A methionine begins the chain of GroES, the bacterial co-chaperonin that caps GroEL, and the strand it starts borders the site where this nanobody is modelled. All structures and binding outcomes described here come from computation, not measurement.

Target sequence: MKIQPLGDRVVVKPIEQESKTKSGIIIPDTVEKEKPEQAEVLAVGPGKMLENGQRQIMEVQVGQKVMFKKWAPDEVEIDKQKYLIIKSEDVIAIVE

Starting nanobody, numbered sequentially along its chain: QVQLQESGGGLVQAGGSLRLSCAASGSFDIPLIMGWYRQAPGKLRELVAAILKSGSTTYADSVKGRFTISRDNAKNTVYLQMNSLKAEDTAVYYCNAWVGRTGYVEQYWGQGTQVTVSS

Computed backbone of the complex, before any changes:
């Protein structure tokens, strides 16, 4: 299978966040919080075509770890694994 | 063209251990994701474990605590250490990889290696 993101889309593999249930403690989520989710970049689109005829410069690169807004992504399931397709504007930060 | 070659399968008694290896070869960069799937006769193929180039791992619930995935990025090789094996672990184990290309990512599969756990 081949995945080619269009425009400013970025294909990422989400990094599982570990639950603290090993000790049997499940913290009730009384915080509305929103934690930015993390993922590793698998593919980067060519950028949007701008009105001046140039392509948007994509700020992320394949292999980088990024943080993004948890409600932004479209989920895709391939062979029982989840992948995300997100817009470049919904990427918050590159994590080293 | 990327090729994935599994090794290390075989027959083992319940409670025993096996270590699978899969080497990726061909002209390409380091695979972004490597992992293992398995399929028993008459069942759907299922994810066993996956590991990102960064070292981040994912495991199926049925193997957590018993199996450990690791990779050697210099050799483009993924390993699956399988401990405390059970009869239900009997399956063909397939290596899987996602390889980055300019503007896309592409998936590859190995031919599979048989793991048989006798009770």
């Amino acid at each position: 299978m081949k995945i080619q993101p269009l425009g400013d889309r970025v294909v990422v593999k989400p990094i599982e966040q570990e639950s603290k249930t090993k000790s049997g403690i499940i913290i009730p989520d009384t915080v509305e919080k929103e934690k930015p989710e993390q993922a590793e970049v698998l593919a980067v689109g060519p950028g949007k075509m701008l009105e001046n005829g140039q392509r948007q410069i994509m700020e992320v690169q394949v292999g980088q770890k990024v943080m993004f807004k948890k409600w932004a992504p479209d989920e895709v399931e391939i062979d029982k694994q989840k992948y995300l397709i997100i817009k470049s504007e919904d990427v918050i930060a590159i994590v080293e | 063209q990327v090729q994935l070659q599994e090794s290390g399968g075989g027959l083992v008694q319940a409670g025993g251990s096996l270590r699978l290896s899969c080497a990726a070869s061909g002209s390409f960069d380091i695979p972004l994701i490597m992992g293992w799937y398995r399929q028993a006769p008459g069942k759907l193929r299922e994810l066993v474990a996956a590991i990102l180039k960064s070292g981040s791992t994912t495991y199926a619930d049925s193997v957590k605590g018993r199996f450990t995935i690791s990779r050697d990025n210099a050799k483009n090789t993924v390993y699956l250490q399988m401990n405390s094996l059970k009869a239900e672990d009997t399956a063909v184990y397939y290596c899987n990889a996602w390889v980055g290309r300019t503007g896309y990512v592409e998936q590859y599969w190995g031919q599979g290696t048989q793991v048989t756990v006798s009770s």

The binder's CDR3 pairs with that strand, CDR1 lies over target Leu42, CDR2 meets target Glu40, and the framework reaches target Asp79 and Gln81. Each mutation is made in the binder, on the best design so far, called the current lead.

The first mutant combines L32V and W98V. Binder Leu32 rests on target Leu42 and Val62, while Trp98 sits among target Met1, Ile3, Ile78 and Tyr83 and hydrogen-bonds to the tyrosine. The pair is predicted to diminish binding. No reliable complex emerges, but valine is probably too small to fill the tryptophan's place.

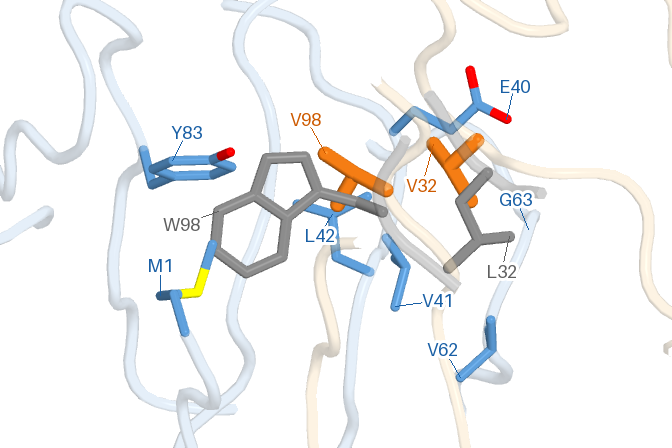
L32V and W98V, with old side chains gray, new ones orange, and target residues including Met1, Leu42, Val62 and Tyr83 blue. The close-ups each come from a single predicted structure, whose polar contacts are dashed; only those that persist from model to model count as bonds in the text.

S54E alters a CDR2 serine that hydrogen-bonds to target Glu40, and G103V a CDR3 glycine that grazes target Ile3, Gln4, Pro5 and Val44. Together they come out far behind in the prediction. The mutant cannot be placed with confidence; glutamate may repel Glu40, valine may crowd the loop, or both.

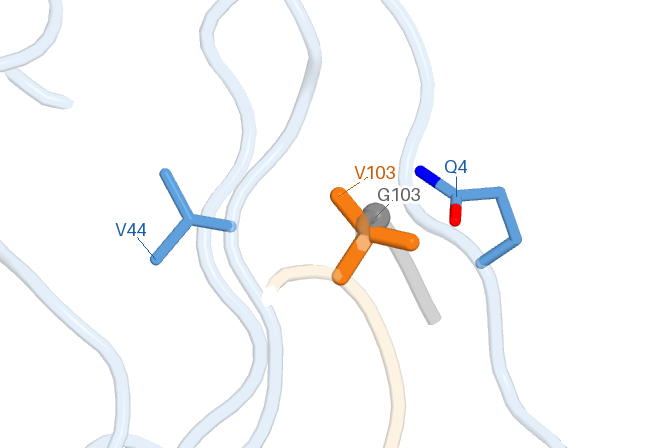
G103V beside target Gln4 and Val44.

L32V alone shortens the CDR1 side chain lying against target Leu42 and Val62. Predicted binding is essentially unchanged, and the starting design stays. Valine keeps Leu42 but loses Val62, and binder Tyr37 loses its hydrogen bond to the target Asp79 backbone. Since these losses are tolerated, W98V probably caused the first mutant's decline.

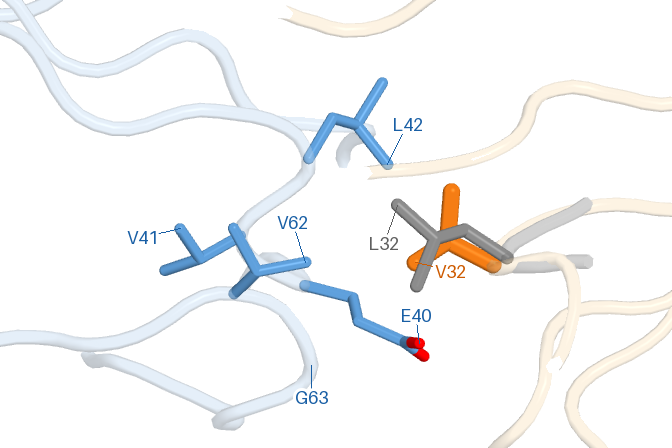
L32V beside target Leu42 and Val62.

Next, I33V trims a CDR1 residue touching target Lys13 and Leu42, while G103A adds a methyl group near target Gln4 and Val44. The mutant comes out behind in the prediction, without a dependable structure. Reduced packing or a disturbed glycine turn could be responsible.

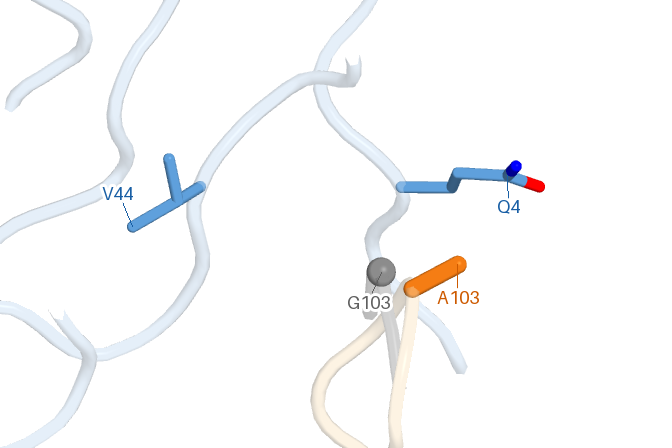
G103A near target Gln4 and Val44.

A50P replaces a CDR2 alanine that only brushes target Gln81. It is predicted to boost binding and joins the current lead. Proline now packs against Gln81, and binder Leu47 gains contact with target Lys80. The ring plausibly fills a small gap while stiffening the start of CDR2.

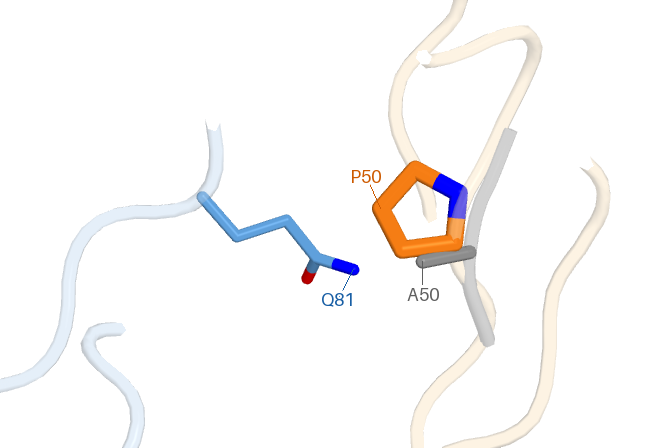
A50P beside target Gln81.

T58W enlarges a CDR2 residue resting on target Glu16, and W98I replaces the tryptophan amid target Met1, Ile3, Ile78 and Tyr83. Predicted binding diminishes sharply. Trp58 reaches target Lys13 as well as Glu16, but Ile98 merely skims Met1 and Tyr83, with no hydrogen bond. Binder Pro50 and Val105 also lose their packing on target Gln81 and Ala43, respectively. As with valine, a smaller aliphatic group seems a poor substitute for the broad indole, although T58W may share the blame.

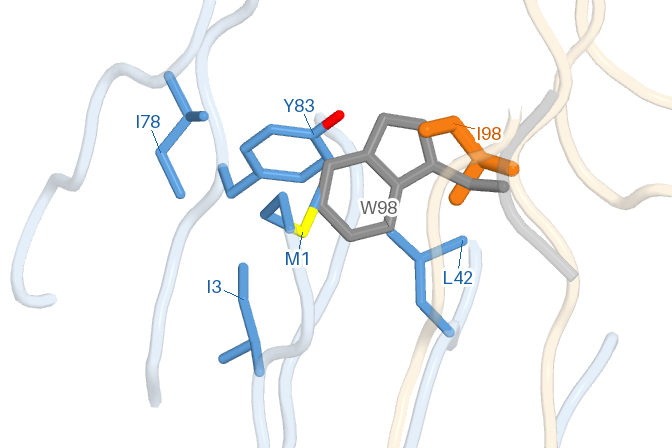
W98I among target Met1, Ile3, Ile78 and Tyr83.

Within CDR3, G103Y changes the glycine near target Gln4 and Val44, and E106I a glutamate lying against target Lys2. The prediction puts this mutant far behind and leaves its placement uncertain. Tyrosine may not fit, and isoleucine gives up a negative charge beside the lysine.

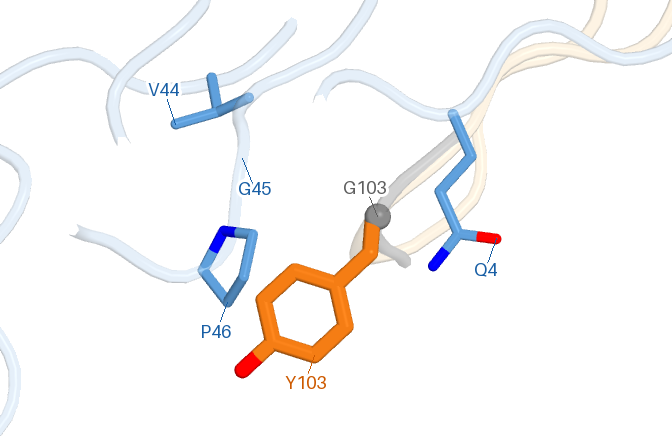
G103Y with target Gln4, Val44, Gly45 and Pro46.

V105L lengthens a CDR3 residue that pairs backbone to backbone with target Ile3 and contacts Ile3, Leu42 and Ala43. The change is predicted to diminish binding. Leucine retains the backbone bond and Leu42 but loses the other packing, even as binder Ile33 gains target Tyr83. Valine branches at its β-carbon, which favors strands and may suit this recess better.

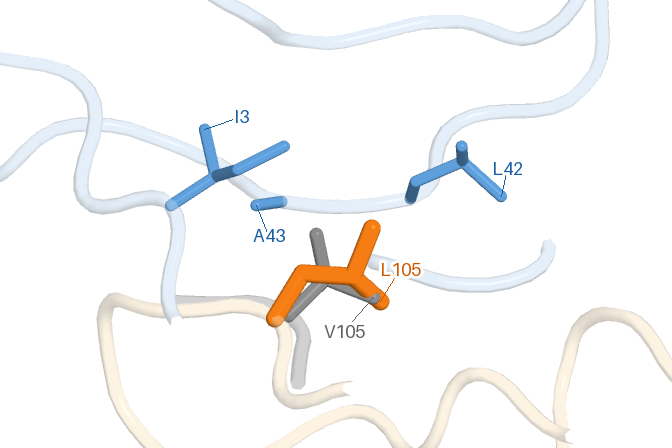
V105L among target Ile3, Leu42 and Ala43.

Another CDR3 mutant joins N96D, at an asparagine in faint contact with target Gln81, to G103L, near target Gln4 and Val44. It falls far behind in the prediction, yielding no trustworthy complex. The new charge may be costly, but the recurring declines with Gly103 replacements suggest a need for glycine's small size or flexibility.

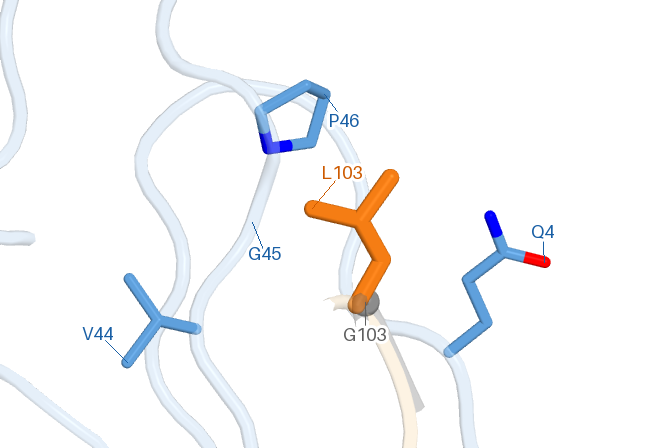
G103L with target Gln4, Val44, Gly45 and Pro46.

S54T modifies the serine bonded to target Glu40, while Y104P replaces a CDR3 tyrosine lying across target Lys2 and Gln4. Binding is predicted to diminish greatly, and the new contacts are uncertain. Proline removes the aromatic surface and could distort the neighboring strand pairing, though threonine's effect cannot be separated.

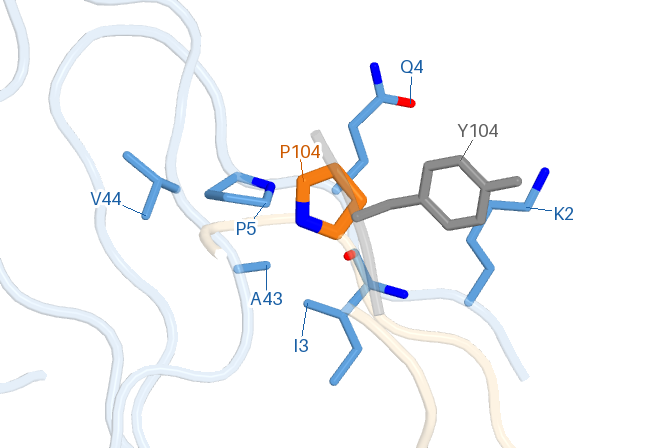
Y104P, overlaid on the earlier design's pose, near target Lys2, Ile3 and Gln4.

I33Y puts an aromatic ring where isoleucine meets target Lys13 and Leu42, and P50A reverts the proline against target Gln81. This combination comes out far behind in the prediction, with no settled binding mode. The reversion presumably surrenders the earlier gain, and tyrosine may be too bulky.

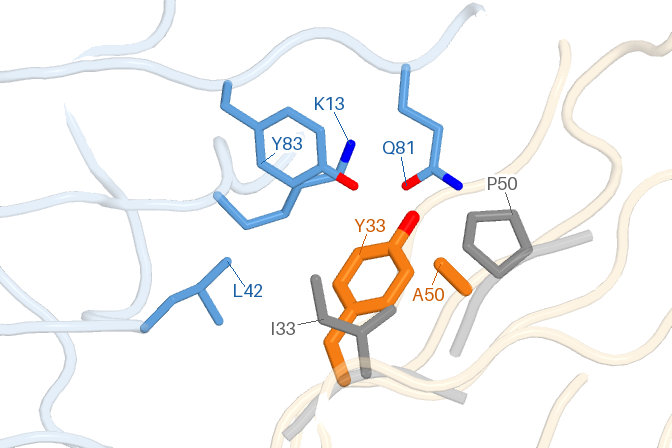
I33Y and P50A with target Lys13, Leu42, Gln81 and Tyr83.

Y104R replaces the tyrosine on target Lys2 and Gln4. Its companion, Q107H, changes a CDR3 glutamine that packs against target Met1, pairs with its backbone and hydrogen-bonds to target Asp79. A large loss of binding is predicted. Without a credible structure, one can only suspect that arginine repels Lys2 or that histidine cannot reproduce glutamine's bonding geometry.

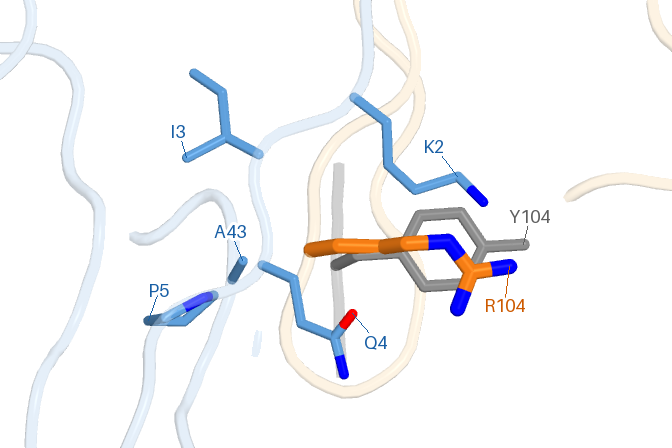
Y104R, superimposed on the earlier design's pose, near target Lys2 and Gln4.

I33Q makes the residue on target Lys13 and Leu42 polar, and S56W enlarges a CDR2 serine that scarcely reaches target Ile15. The mutant comes out ahead in the prediction and becomes the current lead. Gln33 hydrogen-bonds to target Gln81 and Tyr83, while Trp56 covers target Ile15 and Glu16. Binder Arg45 gains a salt bridge with target Asp79, and Leu47 leaves target Lys80. Either the amide's new partners or the indole's added surface could explain the gain.

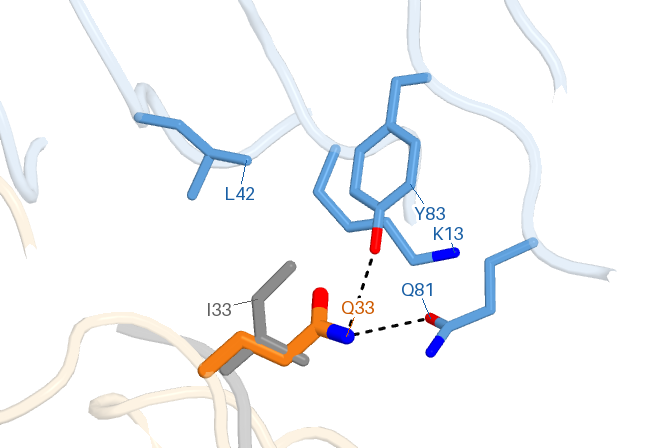
I33Q among target Lys13, Leu42, Gln81 and Tyr83.

Q33N shortens the side chain bonded to target Gln81 and Tyr83, while S54Y enlarges the serine bonded to target Glu40. The pair is predicted to diminish binding severely, and no convincing complex forms in the model. Asparagine may fall short of its partners, and tyrosine may carry its hydroxyl past Glu40.

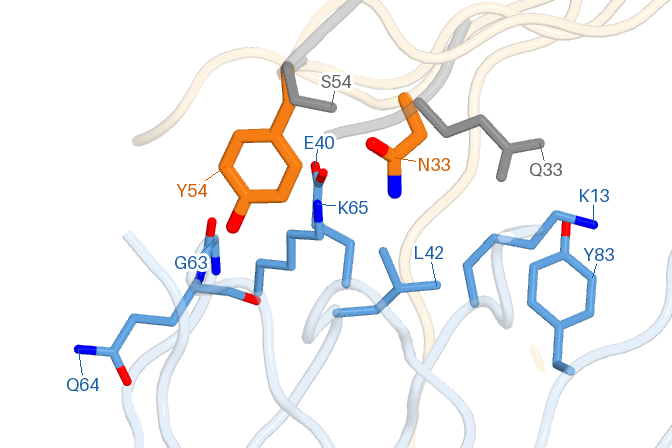
S54Y and Q33N, overlaid on the earlier design's pose, with target Lys13, Glu40, Leu42 and Tyr83.

L32V, at the leucine on target Leu42 and Val62, now accompanies K53L, at a CDR2 lysine that grazes target Glu40. They are predicted to boost binding, and both enter the current lead. Val32 keeps only Leu42, while binder Leu53 and Ser54 gain backbone hydrogen bonds to Glu40. Because L32V was neutral in the starting design, K53L is the likelier contributor, perhaps by settling the loop around the carboxylate.

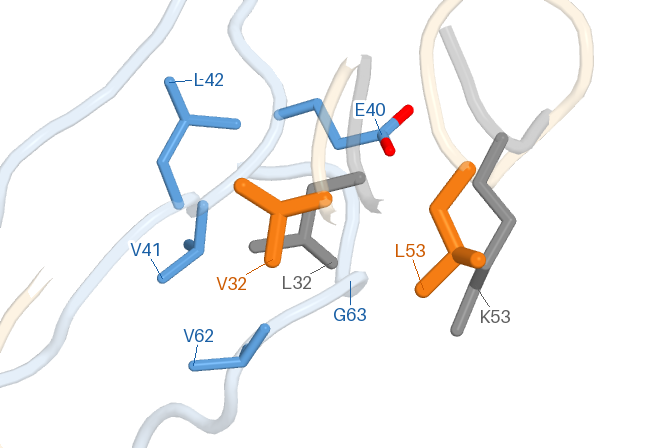
L32V and K53L with target Glu40, Leu42 and Val62.

I30N changes a CDR1 residue with no lasting target contact, and V105I extends the valine that pairs with target Ile3 and touches Leu42 and Ala43. The mutant comes out level in the prediction and is not kept. Ile105 preserves those interactions and adds packing on Ile3, while binder Glu106 loses target Lys2. Tolerance of isoleucine, unlike leucine, fits a preference for β-branching.

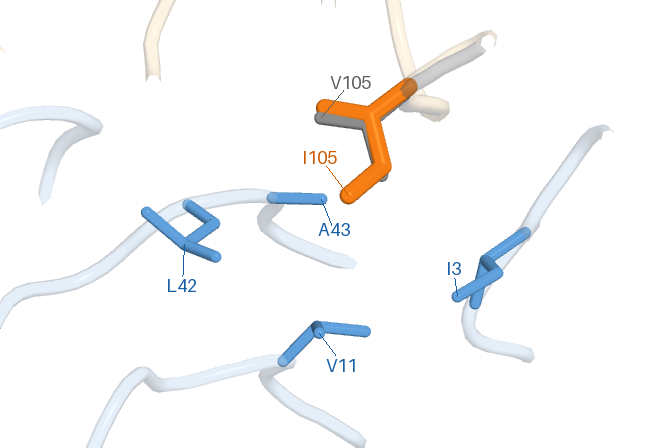
V105I among target Ile3, Val11, Leu42 and Ala43.

W56E exchanges the tryptophan on target Ile15 and Glu16 for an acid. Predicted binding hardly moves, so the current lead keeps Trp56. Glutamate contacts only Ile15. The indole thus appears dispensable, which points indirectly to Gln33 as the source of their joint gain.

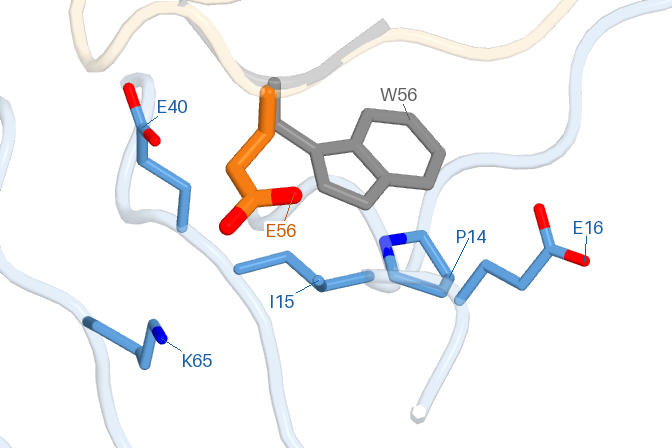
W56E near target Ile15, Glu16 and Lys65.

V105P replaces the valine that bonds to the target Ile3 backbone and nestles against Leu42 and Ala43. It comes out far behind in the prediction, with no reliable placement. Proline lacks a backbone NH and probably breaks the strand pairing.

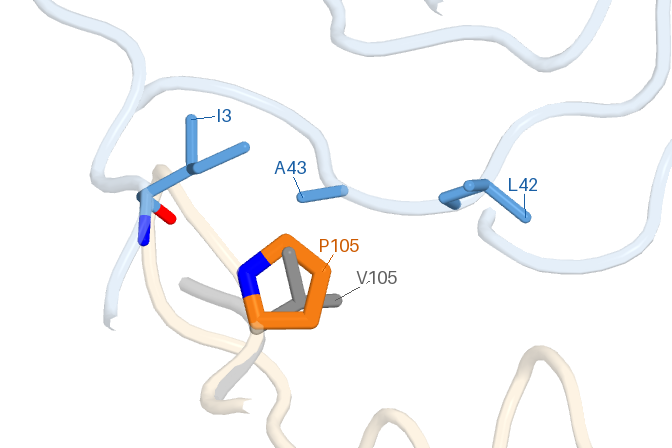
V105P, superimposed on the earlier design's pose, with target Ile3, Leu42 and Ala43.

The best design carries L32V, I33Q, A50P, K53L and S56W. It comes out far ahead of the starting nanobody in the prediction, with a confidently modelled interface.

Final sequence: QVQLQESGGGLVQAGGSLRLSCAASGSFDIPVQMGWYRQAPGKLRELVAPILLSGWTTYADSVKGRFTISRDNAKNTVYLQMNSLKAEDTAVYYCNAWVGRTGYVEQYWGQGTQVTVSS

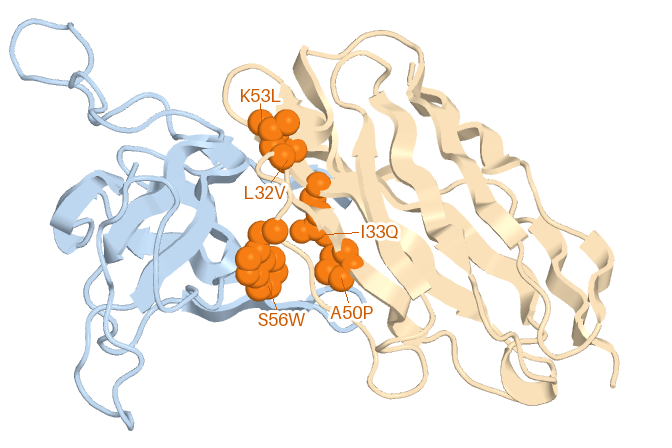
The final complex, with target pale blue, binder pale orange, and side chains that differ from the start as orange spheres.

Against GroES, the predictions favor a CDR3 whose residues 105 and 107 pair with the backbone of target Ile3 and Met1. Around that pairing, the binder does best with tryptophan at 98 on the hydrophobic patch, glycine at 103, tyrosine at 104 and a β-branched hydrophobic residue at 105. Elsewhere, the favored binder has Gln33 reaching target Gln81 and Tyr83, Pro50 against Gln81, and Leu53 with a small Ser54 offering hydrogen bonds to target Glu40. Binder positions 30, 32 and 56 appear more forgiving.

The predictions disfavor leucine or proline at binder position 105. Less certainly, since the evidence comes from paired mutations, they also argue against shrinking Trp98, adding a side chain at 103, enlarging Ser54, or placing proline or a positive charge at 104.